The target is small ribosomal subunit protein uS7 from Herminiimonas arsenicoxydans, and the starting design is a 90-residue helical minibinder that lies against its C-terminal helix and tail. Every structure and binding effect described here is computed, not measured.

Target sequence: MPRRREVPKRDILPDPKFGNVDVAKFVNVLMLSGKKSVAENIIYGAFEHIQTKSGKDPLEVFTAAILNCKPLVEVKSRRVGGANYQVPVEVRPVRRMALSMRWLREAANKRSEKSMPQRLAGELLEAAESRGGAMKKRDEVHRMAEANKAFSHFRF

Starting binder sequence: ESPAEVKKKQRKEDFRVIIDYVRFIRNEKRDELLEEMKKSDSKFLQFLVKQIEAGGEVTDEALEELVELLNKLSVEEKEEAARYVKLLIQ

The predicted pose of the binder on its target:
């Protein structure tokens, strides 16, 4: 009988087209109804649009976009006495990746292009250049952390 | 640089960060809070609101004035100011 205490860490197999673990992770982020093939068509279609419109390597654009959108700090609510305070905390690396991918998906969903592959391609290209909705979200999170850090110096 | 100069620079930077944040992120209660602060007897709160509502860069002179006004506040006035700033940055 296998022991329940040895739970294997869930390894994510690399994506079938590029052999890339991060692409595979992003496919999981894109899965809205559990349909992996639909999510794969979205990201691979986005990569085709990136290649066609920019001439850039889609995997390099994707990697840069994720890296740029990773937050370093965020705020976490903490109760001190009877009051809630927003406390700046460092974001753990696993969570940085998860937040970056989530924000890229959410920002792509809000774009005006006709299809999700086109929306995702546009967002990834902008994020790779430190622009776009996901970058705006990352910057907002950092500014909130900075404001709450500055406020901590005023707590008399 | 002396320790006092380092502390003054930190306070000026803290004000710049807070003012820029309040200008950029407009929470639901921002305008209501700014109106309450304008009605306060606190010259610090009145001047802070002026800086939040002003256009353009916050000048070094304005930041120095904010530090000077802060240093003149009583304990009660500092507690009032901290409550408003906390609400503005939520």
């Amino acid at each position: 009988m296998p022991r329940r205490r040895e739970v294997p860490k869930r390894d994510i197999l690399p994506d079938p087209k590029f052999g890339n673990v991060d692409v595979a992770k992003f496919v999981n982020v894109l899965m809205l109804s559990g349909k992996k093939s639909v999510a794969e068509n979205i990201i691979y279609g986005a990569f085709e649009h990136i290649q066609t419109k920019s001439g850039k390597d889609p995997l390099e654009v994707f990697t840069a976009a994720i890296l740029n959108c990773k937050p370093l700090v965020e705020v976490k609510s903490r109760r001190v006495g009877g009051a809630n305070y927003q406390v700046p905390v460092e974001v753990r690396p696993v969570r940085r990746m998860a937040l970056s991918m989530r924000w890229l998906r959410e920002a792509a969903n809000k774009r005006s292009e006709k299809s999700m592959p086109q929306r995702l391609a546009g967002e990834l290209l902008e994020a790779a250049e430190s622009r776009g909705g996901a970058m705006k979200k990352r910057d907002e999170v950092h500014r909130m952390a900075e404001a709450n850090k500055a406020f901590s110096h005023f707590r008399f | 640089e002396s320790p006092a100069e380092v502390k003054k620079k930190q306070r000026k930077e803290d004000f710049r960060v807070i003012i820029d944040y309040v200008r950029f992120i407009r929470n639901e209660k921002r305008d209501e809070l700014l109106e309450e602060m304008k009605k306060s007897d606190s010259k610090f709160l009145q001047f802070l609101v002026k800086q939040i509502e002003a256009g353009g860069e916050v000048t070094d002179e304005a930041l120095e004035e904010l530090v000077e006004l802060l240093n003149k506040l009583s304990v009660e006035e500092k507690e009032e100011a901290a409550r408003y700033v906390k609400l503005l940055i939520q």

Residues numbered above 90 belong to the target; the rest are the binder's unless I say otherwise. Binder helix 1 runs along the target helix, with Phe24 and Tyr21 near Glu140 to Ala147, Val17 and Ile18 over Ala150, and Asp14 hydrogen-bonded to His153. Helix 5 gathers Val85, Lys86 and Ile89 around Phe151, while Lys78 and Ala82 meet the terminal Phe156. Each variant is built on the best design so far, the reference, and compared with it.

## Variant 1: R11P+D14E+V17I+K78W

Arg11 grazes His153 and Phe154, Asp14 bonds to His153, Val17 covers Glu146 and Ala150, and Lys78 lies against Phe156. This variant is predicted to engage the target far less strongly than the starting design. It has no reliable placement, so I cannot trace contacts. Proline, which interrupts helical hydrogen bonding, is one suspect among the four edits.

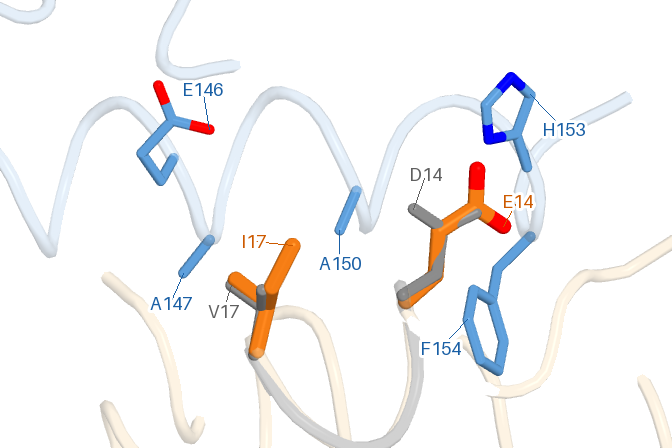
D14E and V17I near Glu146, Ala150 and His153, with old side chains gray, new ones orange and target residues blue. Dashes in these pictures mark polar contacts in a single prediction; the text follows the consensus of the predictions, so the two can differ.

## Variant 2: Y21F+E79Y

Tyr21 rests on Arg143, Met144 and Ala147, while Glu79 only brushes Phe156. The pair renders the binder more potent in the prediction and becomes the reference. Phe21 keeps the same partners, and Tyr79 finds no lasting contact. Shedding a hydroxyl may suit the greasy patch around Met144, but the contacts don't settle which edit helps.

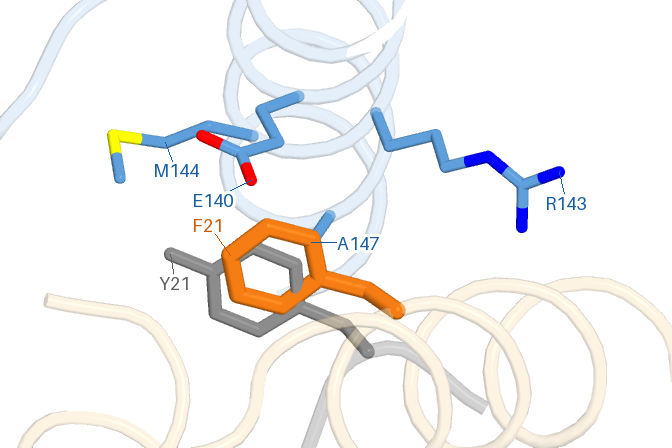
Y21F beside Arg143, Met144 and Ala147.

## Variant 3: R11Y+V17I+A82D+Q90S

Arg11 now hydrogen-bonds to the His153 backbone, and Val17 covers Glu146 and Ala150. Ala82 skims Phe151, and Gln90 skims Met144. These edits are expected to strengthen the complex, and all four are carried forward.

Tyr11 lies on Phe154, Ile17 keeps valine's partners, Asp82 meets Phe156, and Ser90 stays peripheral. Ile18 also reaches Phe151, while Leu70 and Ala81 pick up Phe156. Fuller enclosure of the target's phenylalanines is a plausible reason, though no single edit can claim it.

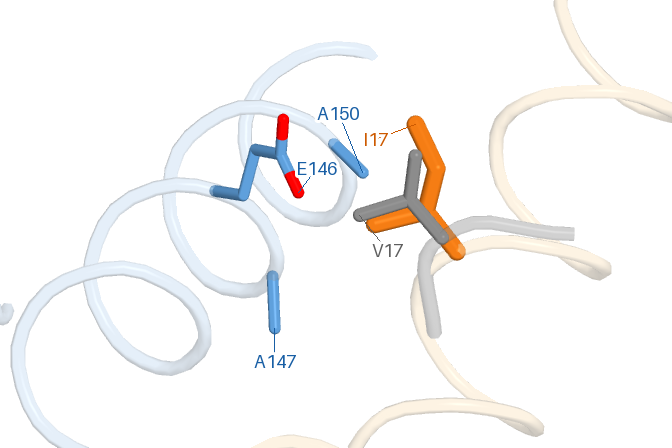
V17I beside Glu146, Ala147 and Ala150.

## Variant 4: F15Y+I25L+L73F+I89L

Phe15 touches Phe154, Ile25 touches Glu140, and Leu73 is at the edge of Phe156. Ile89 sits against Ala147, Asn148 and Phe151, its backbone bonded to Asn148. My read is probably a large loss in predicted affinity. The binder no longer settles convincingly on the target. The edits are chemically mild, which suggests that shape matters somewhere among these positions.

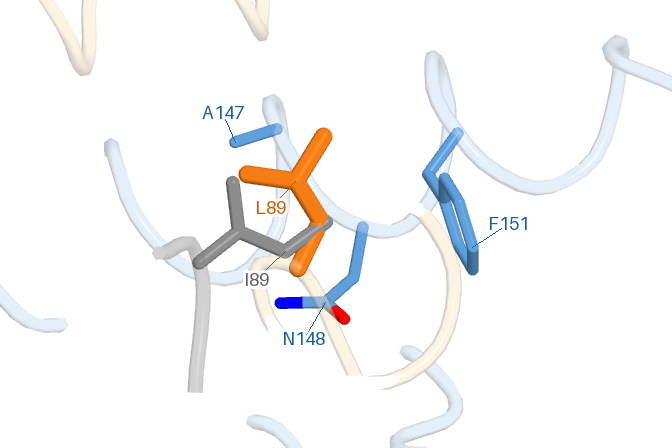
I89L, laid onto the reference pose, near Ala147, Asn148 and Phe151.

## Variant 5: S90L

Ser90, the binder's last residue, makes only glancing contact with the target's Gln86 and Met144. The way I see it, S90L is a loss for predicted binding. Leucine gets no closer to either, and the backbone bond from Ile89 to Asn148 disappears. Its bulk may disturb the chain end without burying any useful surface.

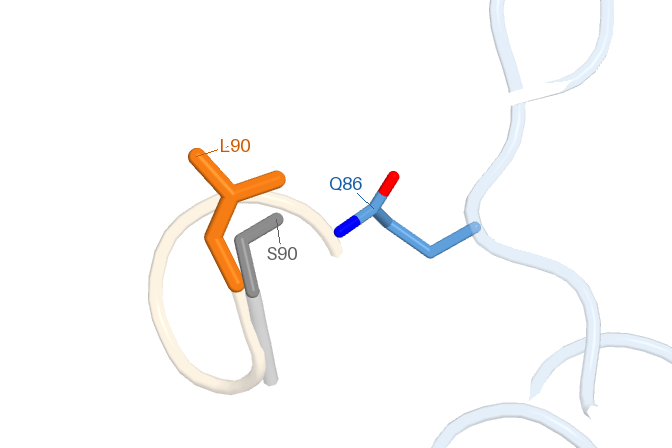
S90L beside the target's Gln86.

## Variant 6: D14S+F21Y+I25N+S90Q

Asp14 contacts Ala150, His153 and Phe154, and Phe21 covers Arg143, Met144 and Ala147. Ile25 meets Glu140, and Ser90 is marginal. The variant is modelled as engaging the target much less strongly than the reference.

Ser14 trades the His153 hydrogen bond for one to the Ala150 backbone. Tyr21 keeps the same partners and Gln90 stays marginal, but Asn25 lets go, and Phe24 loses Glu140 and Arg143. I infer that helix 1 loosens at both ends of its contact stretch.

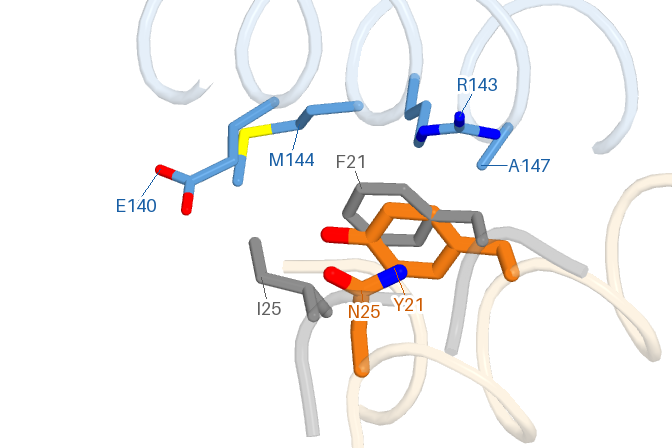
F21Y and I25N near Glu140, Arg143, Met144 and Ala147.

## Variant 7: Y11M+D14S+I17K+D82A

Tyr11 lies on Phe154, Asp14 bonds to His153, Ile17 covers Glu146 and Ala150, and Asp82 touches Phe156. Together the edits render the binder far less potent in the model.

Met11 reaches His153 and Phe154, Ala82 keeps Phe156, and salt bridges form from Lys17 to Glu146 and from Asp20 to Arg143. However, Ser14 again misses His153, Ile18 loses Phe151, and Ala81 loses Phe156. The new charge pairs, which must compete with water, apparently cannot make up for those losses.

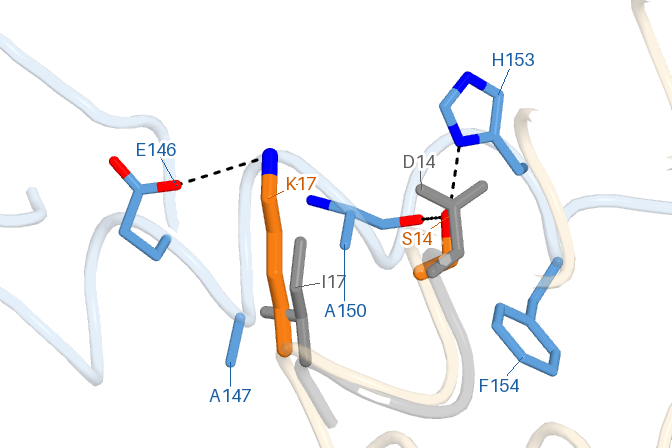
D14S and I17K near Glu146, Ala150, His153 and Phe154.

## Variant 8: D14F+K86I

Asp14 holds its bond to His153, while Lys86 lies against Phe151 and the target's Tyr85. This pair is expected to weaken the complex greatly.

Phe14 contacts Ala150, Phe151, Phe154 and Phe156, and Ile86 keeps only Phe151. Meanwhile Gln10 moves from His153 to Phe154, Phe15 loses Phe154, and Ile18 loses Ala150. The ring seems to gain its contacts by forcing helix 1 and the target's tail into a different fit.

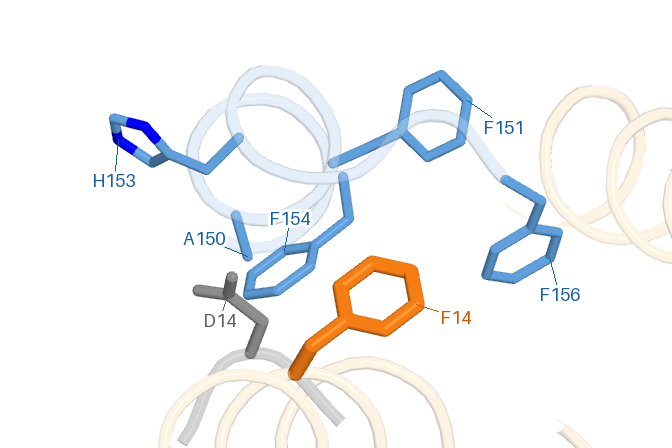
D14F among Ala150, Phe151, His153, Phe154 and Phe156.

## Variant 9: K86A

Lys86 spans Phe151 and the target's Tyr85. I read K86A as a probable gain in computed affinity, and it becomes the reference.

Ala86 retains Phe151 alone, and the surroundings adjust. Lys78 hydrogen-bonds to the Phe154 backbone and Tyr79 takes up Phe156. Asp82 leans on Phe151, bonding to the Phe156 backbone instead of packing against that residue. Leu70 and Ala81 release Phe156. A small, helix-favoring side chain probably lets helix 5 seat better.

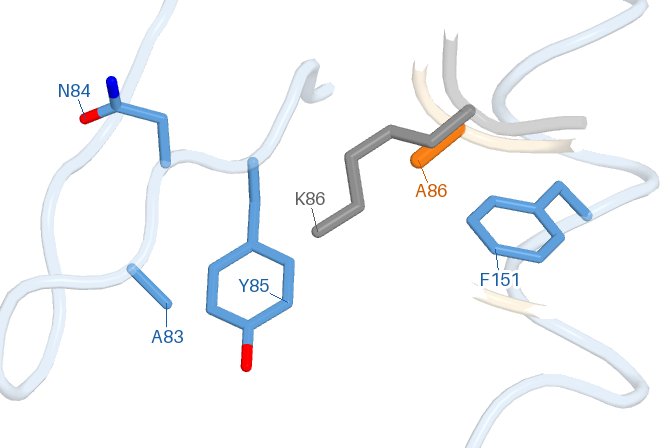
K86A near the target's Asn84, Tyr85 and Phe151.

## Variant 10: I17R+F21G+I25E+K78A

Ile17 and Phe21 cover the target helix from Arg143 to Ala150, Ile25 brushes Met144, and Lys78 holds Phe154 and Phe156. As I see it, this set is a heavy loss for predicted binding. No dependable binding mode emerges. Glycine removes a ring and tends to destabilize helices, while alanine cannot make lysine's hydrogen bond, so several causes are possible.

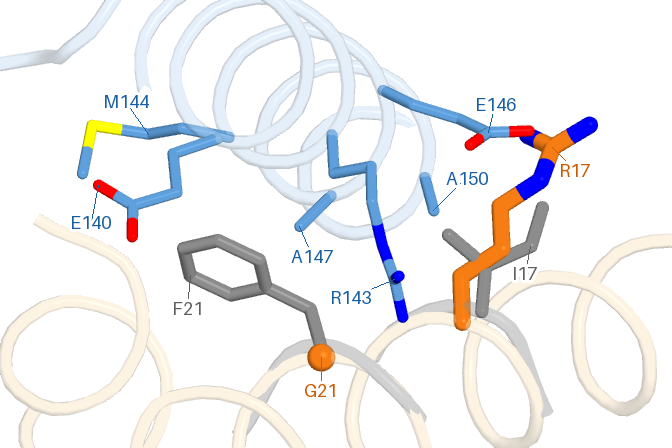
I17R and F21G, laid onto the reference pose, near Arg143, Met144, Glu146 and Ala150.

## Variant 11: F24N

Phe24 lies across Lys136, Glu140 and Arg143. The F24N variant is predicted to engage the target far less strongly than the reference. This edit alone leaves the binder's position uncertain. Although all three partners are charged, their stems offer nonpolar surface, which a broad ring can presumably cover and a short amide cannot.

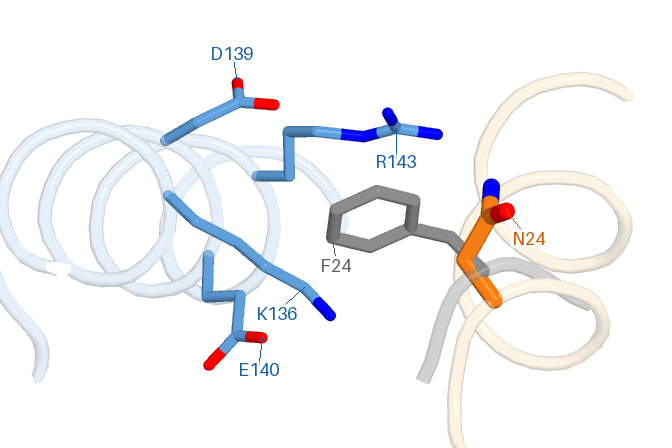
F24N, laid onto the reference pose, near Lys136, Glu140 and Arg143.

## Variant 12: L70I+K78A+Y79L+V85R

Leu70 touches Phe154, Lys78 bonds to its backbone, Lys78 and Tyr79 flank Phe156, and Val85 meets Phe151. The edits render the binder much less potent by prediction. Without a trustworthy arrangement, I can only suggest that they weaken the hold on the tail while crowding Phe151 with a long, charged arginine.

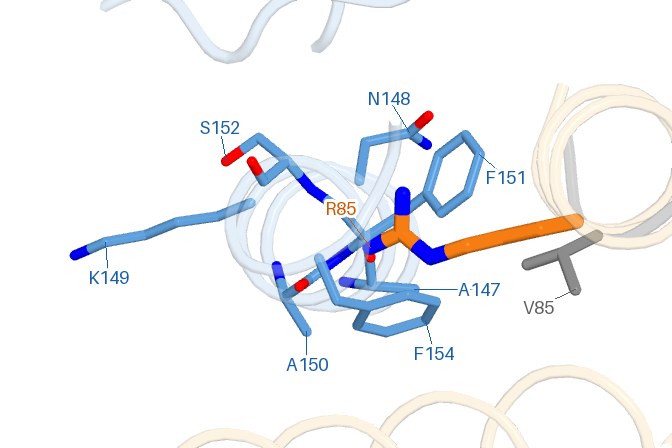
V85R, laid onto the reference pose, near Asn148, Phe151 and Phe154.

## Variant 13: V75H+D82Y

Val75 hardly reaches Phe156, whereas Asp82 contacts Phe151 and Arg155 and bonds to the Phe156 backbone. These edits are expected to weaken the complex severely. The model cannot place the binder with confidence. Tyrosine may be too large for the space at 82, and it removes a negative charge beside Arg155, though His75 could contribute.

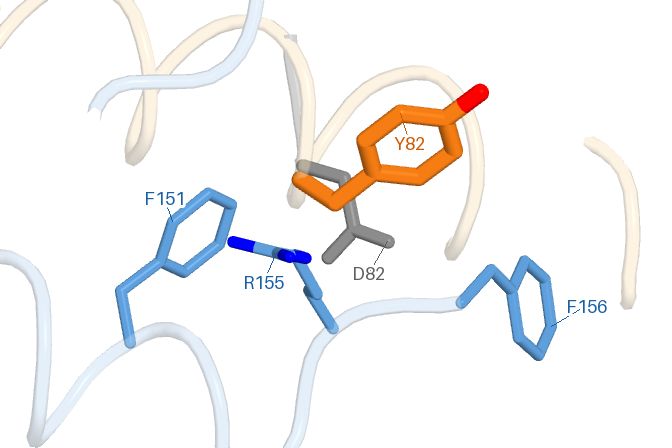
D82Y, laid onto the reference pose, near Phe151, Arg155 and Phe156.

## Variant 14: Y79H+S90D

Tyr79 rests on Phe156, and Ser90 skims the target's Gln86 and Met144. My read here is probably a loss in predicted affinity. Asp90 gains a hydrogen bond to the target's Gln86 and Asp82 regains packing with Phe156, but His79 only grazes that ring and Lys78 loses its Phe154 bond. The looser hold on the tail may outweigh a new bond at the rim.

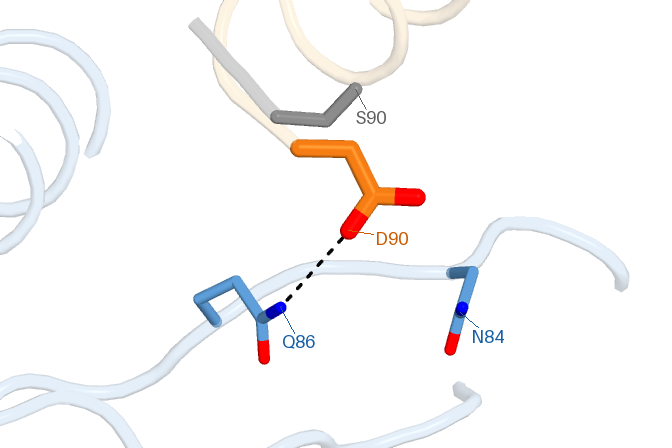
S90D near the target's Asn84 and Gln86.

## Variant 15: Q10F+V85R

Gln10 sits against His153, and Val85 against Phe151. To my eye, the pair is a large loss for modelled binding. No credible docked structure results. Arg85 has now appeared in two such variants, which suggests that Phe151 prefers a compact nonpolar neighbor, although the edit is not tested alone.

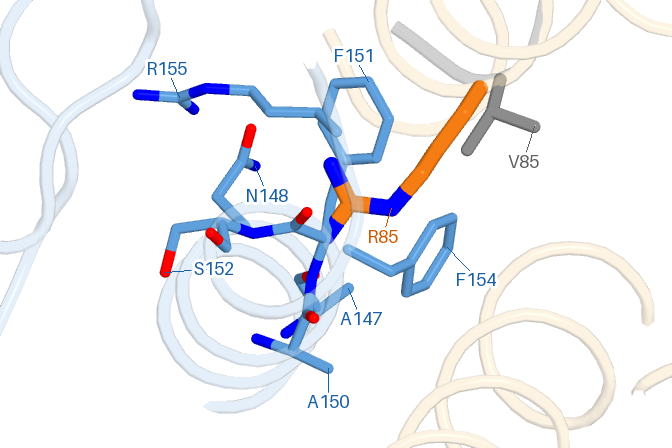
V85R, laid onto the reference pose, near Ala147, Phe151 and Arg155.

## Variant 16: I17N+F24A+Y79V+I89D

Ile17 covers Glu146 and Ala150, Phe24 spans Lys136, Glu140 and Arg143, Tyr79 meets Phe156, and Ile89 fits against Ala147, Asn148 and Phe151. The variant is computed to engage the target far less strongly than the reference. Its placement is unresolved. Each edit removes nonpolar surface, and Asp89 would put a charge into a largely hydrophobic spot.

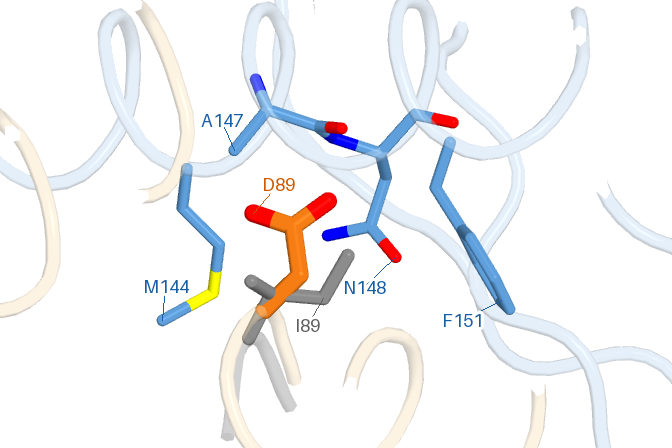
I89D, laid onto the reference pose, near Met144, Ala147, Asn148 and Phe151.

## Variant 17: D14T+V75I

Asp14 contacts Ala150 and Phe154 and bonds to His153, while Val75 lies at the fringe of Phe156. These edits render the binder far less potent in the prediction.

Like serine, Thr14 bonds to the Ala150 backbone instead of His153. Gln10 loses His153 too, Ile18 loses Ala147 and Ala150, and Ile75 makes no steady contact. Since position 75 was already marginal, I suspect the change at 14.

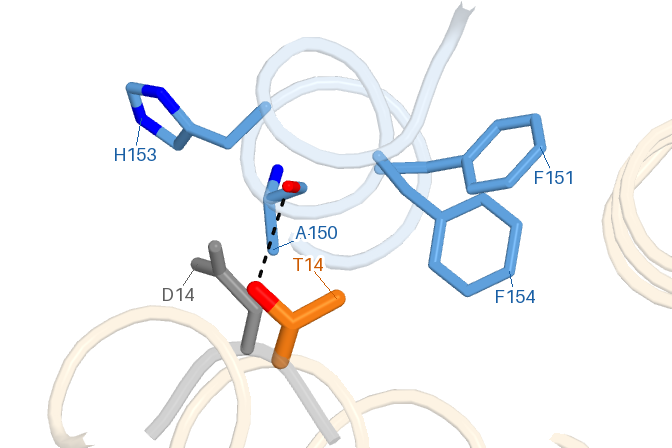
D14T near Ala150, Phe151, His153 and Phe154.

## What this target wants

The best design overall is variant 9, which carries R11Y+V17I+Y21F+E79Y+A82D+K86A+Q90S. It has a confidently modelled interface and is predicted to bind far better than the start.

Final binder sequence: ESPAEVKKKQYKEDFRIIIDFVRFIRNEKRDELLEEMKKSDSKFLQFLVKQIEAGGEVTDEALEELVELLNKLSVEEKYEADRYVALLIS

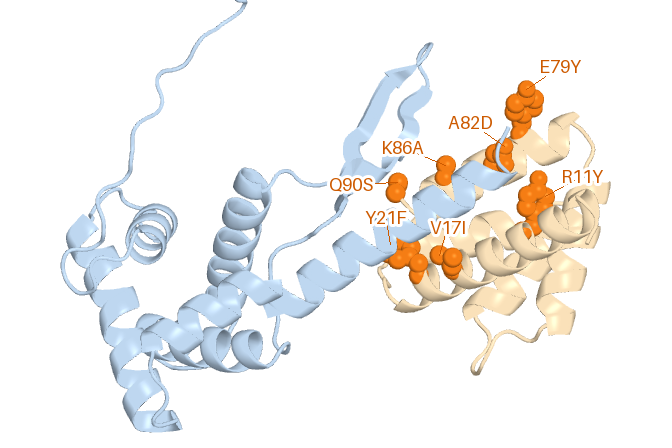
The final complex, with the target pale blue, the binder pale orange and side chains that differ from the start as orange spheres.

The predictions favor a nonpolar face along the target helix: Phe24 across the stems of Lys136, Glu140 and Arg143, Phe21 over Met144, and Ile17 and Ile18 over Ala150. Around Phe151 they favor Val85, Ile89 and a small Ala86. Tyr11, Phe15 and Leu70 enclose Phe154, and Tyr79 meets Phe156.

Polar groups appear most useful at specific sites: Asp14 at His153, and Lys78 and Asp82 at the backbone of the tail. Every variant replacing Asp14 is predicted to fare far worse, though each carries other edits.

Single edits give the firmest evidence, favoring phenylalanine over asparagine at 24, alanine over lysine at 86, and serine over leucine at 90. More tentatively, the predictions argue against proline or glycine in helix 1, a bulky ring at 14 or 82, and charge at 17, 85 or 89.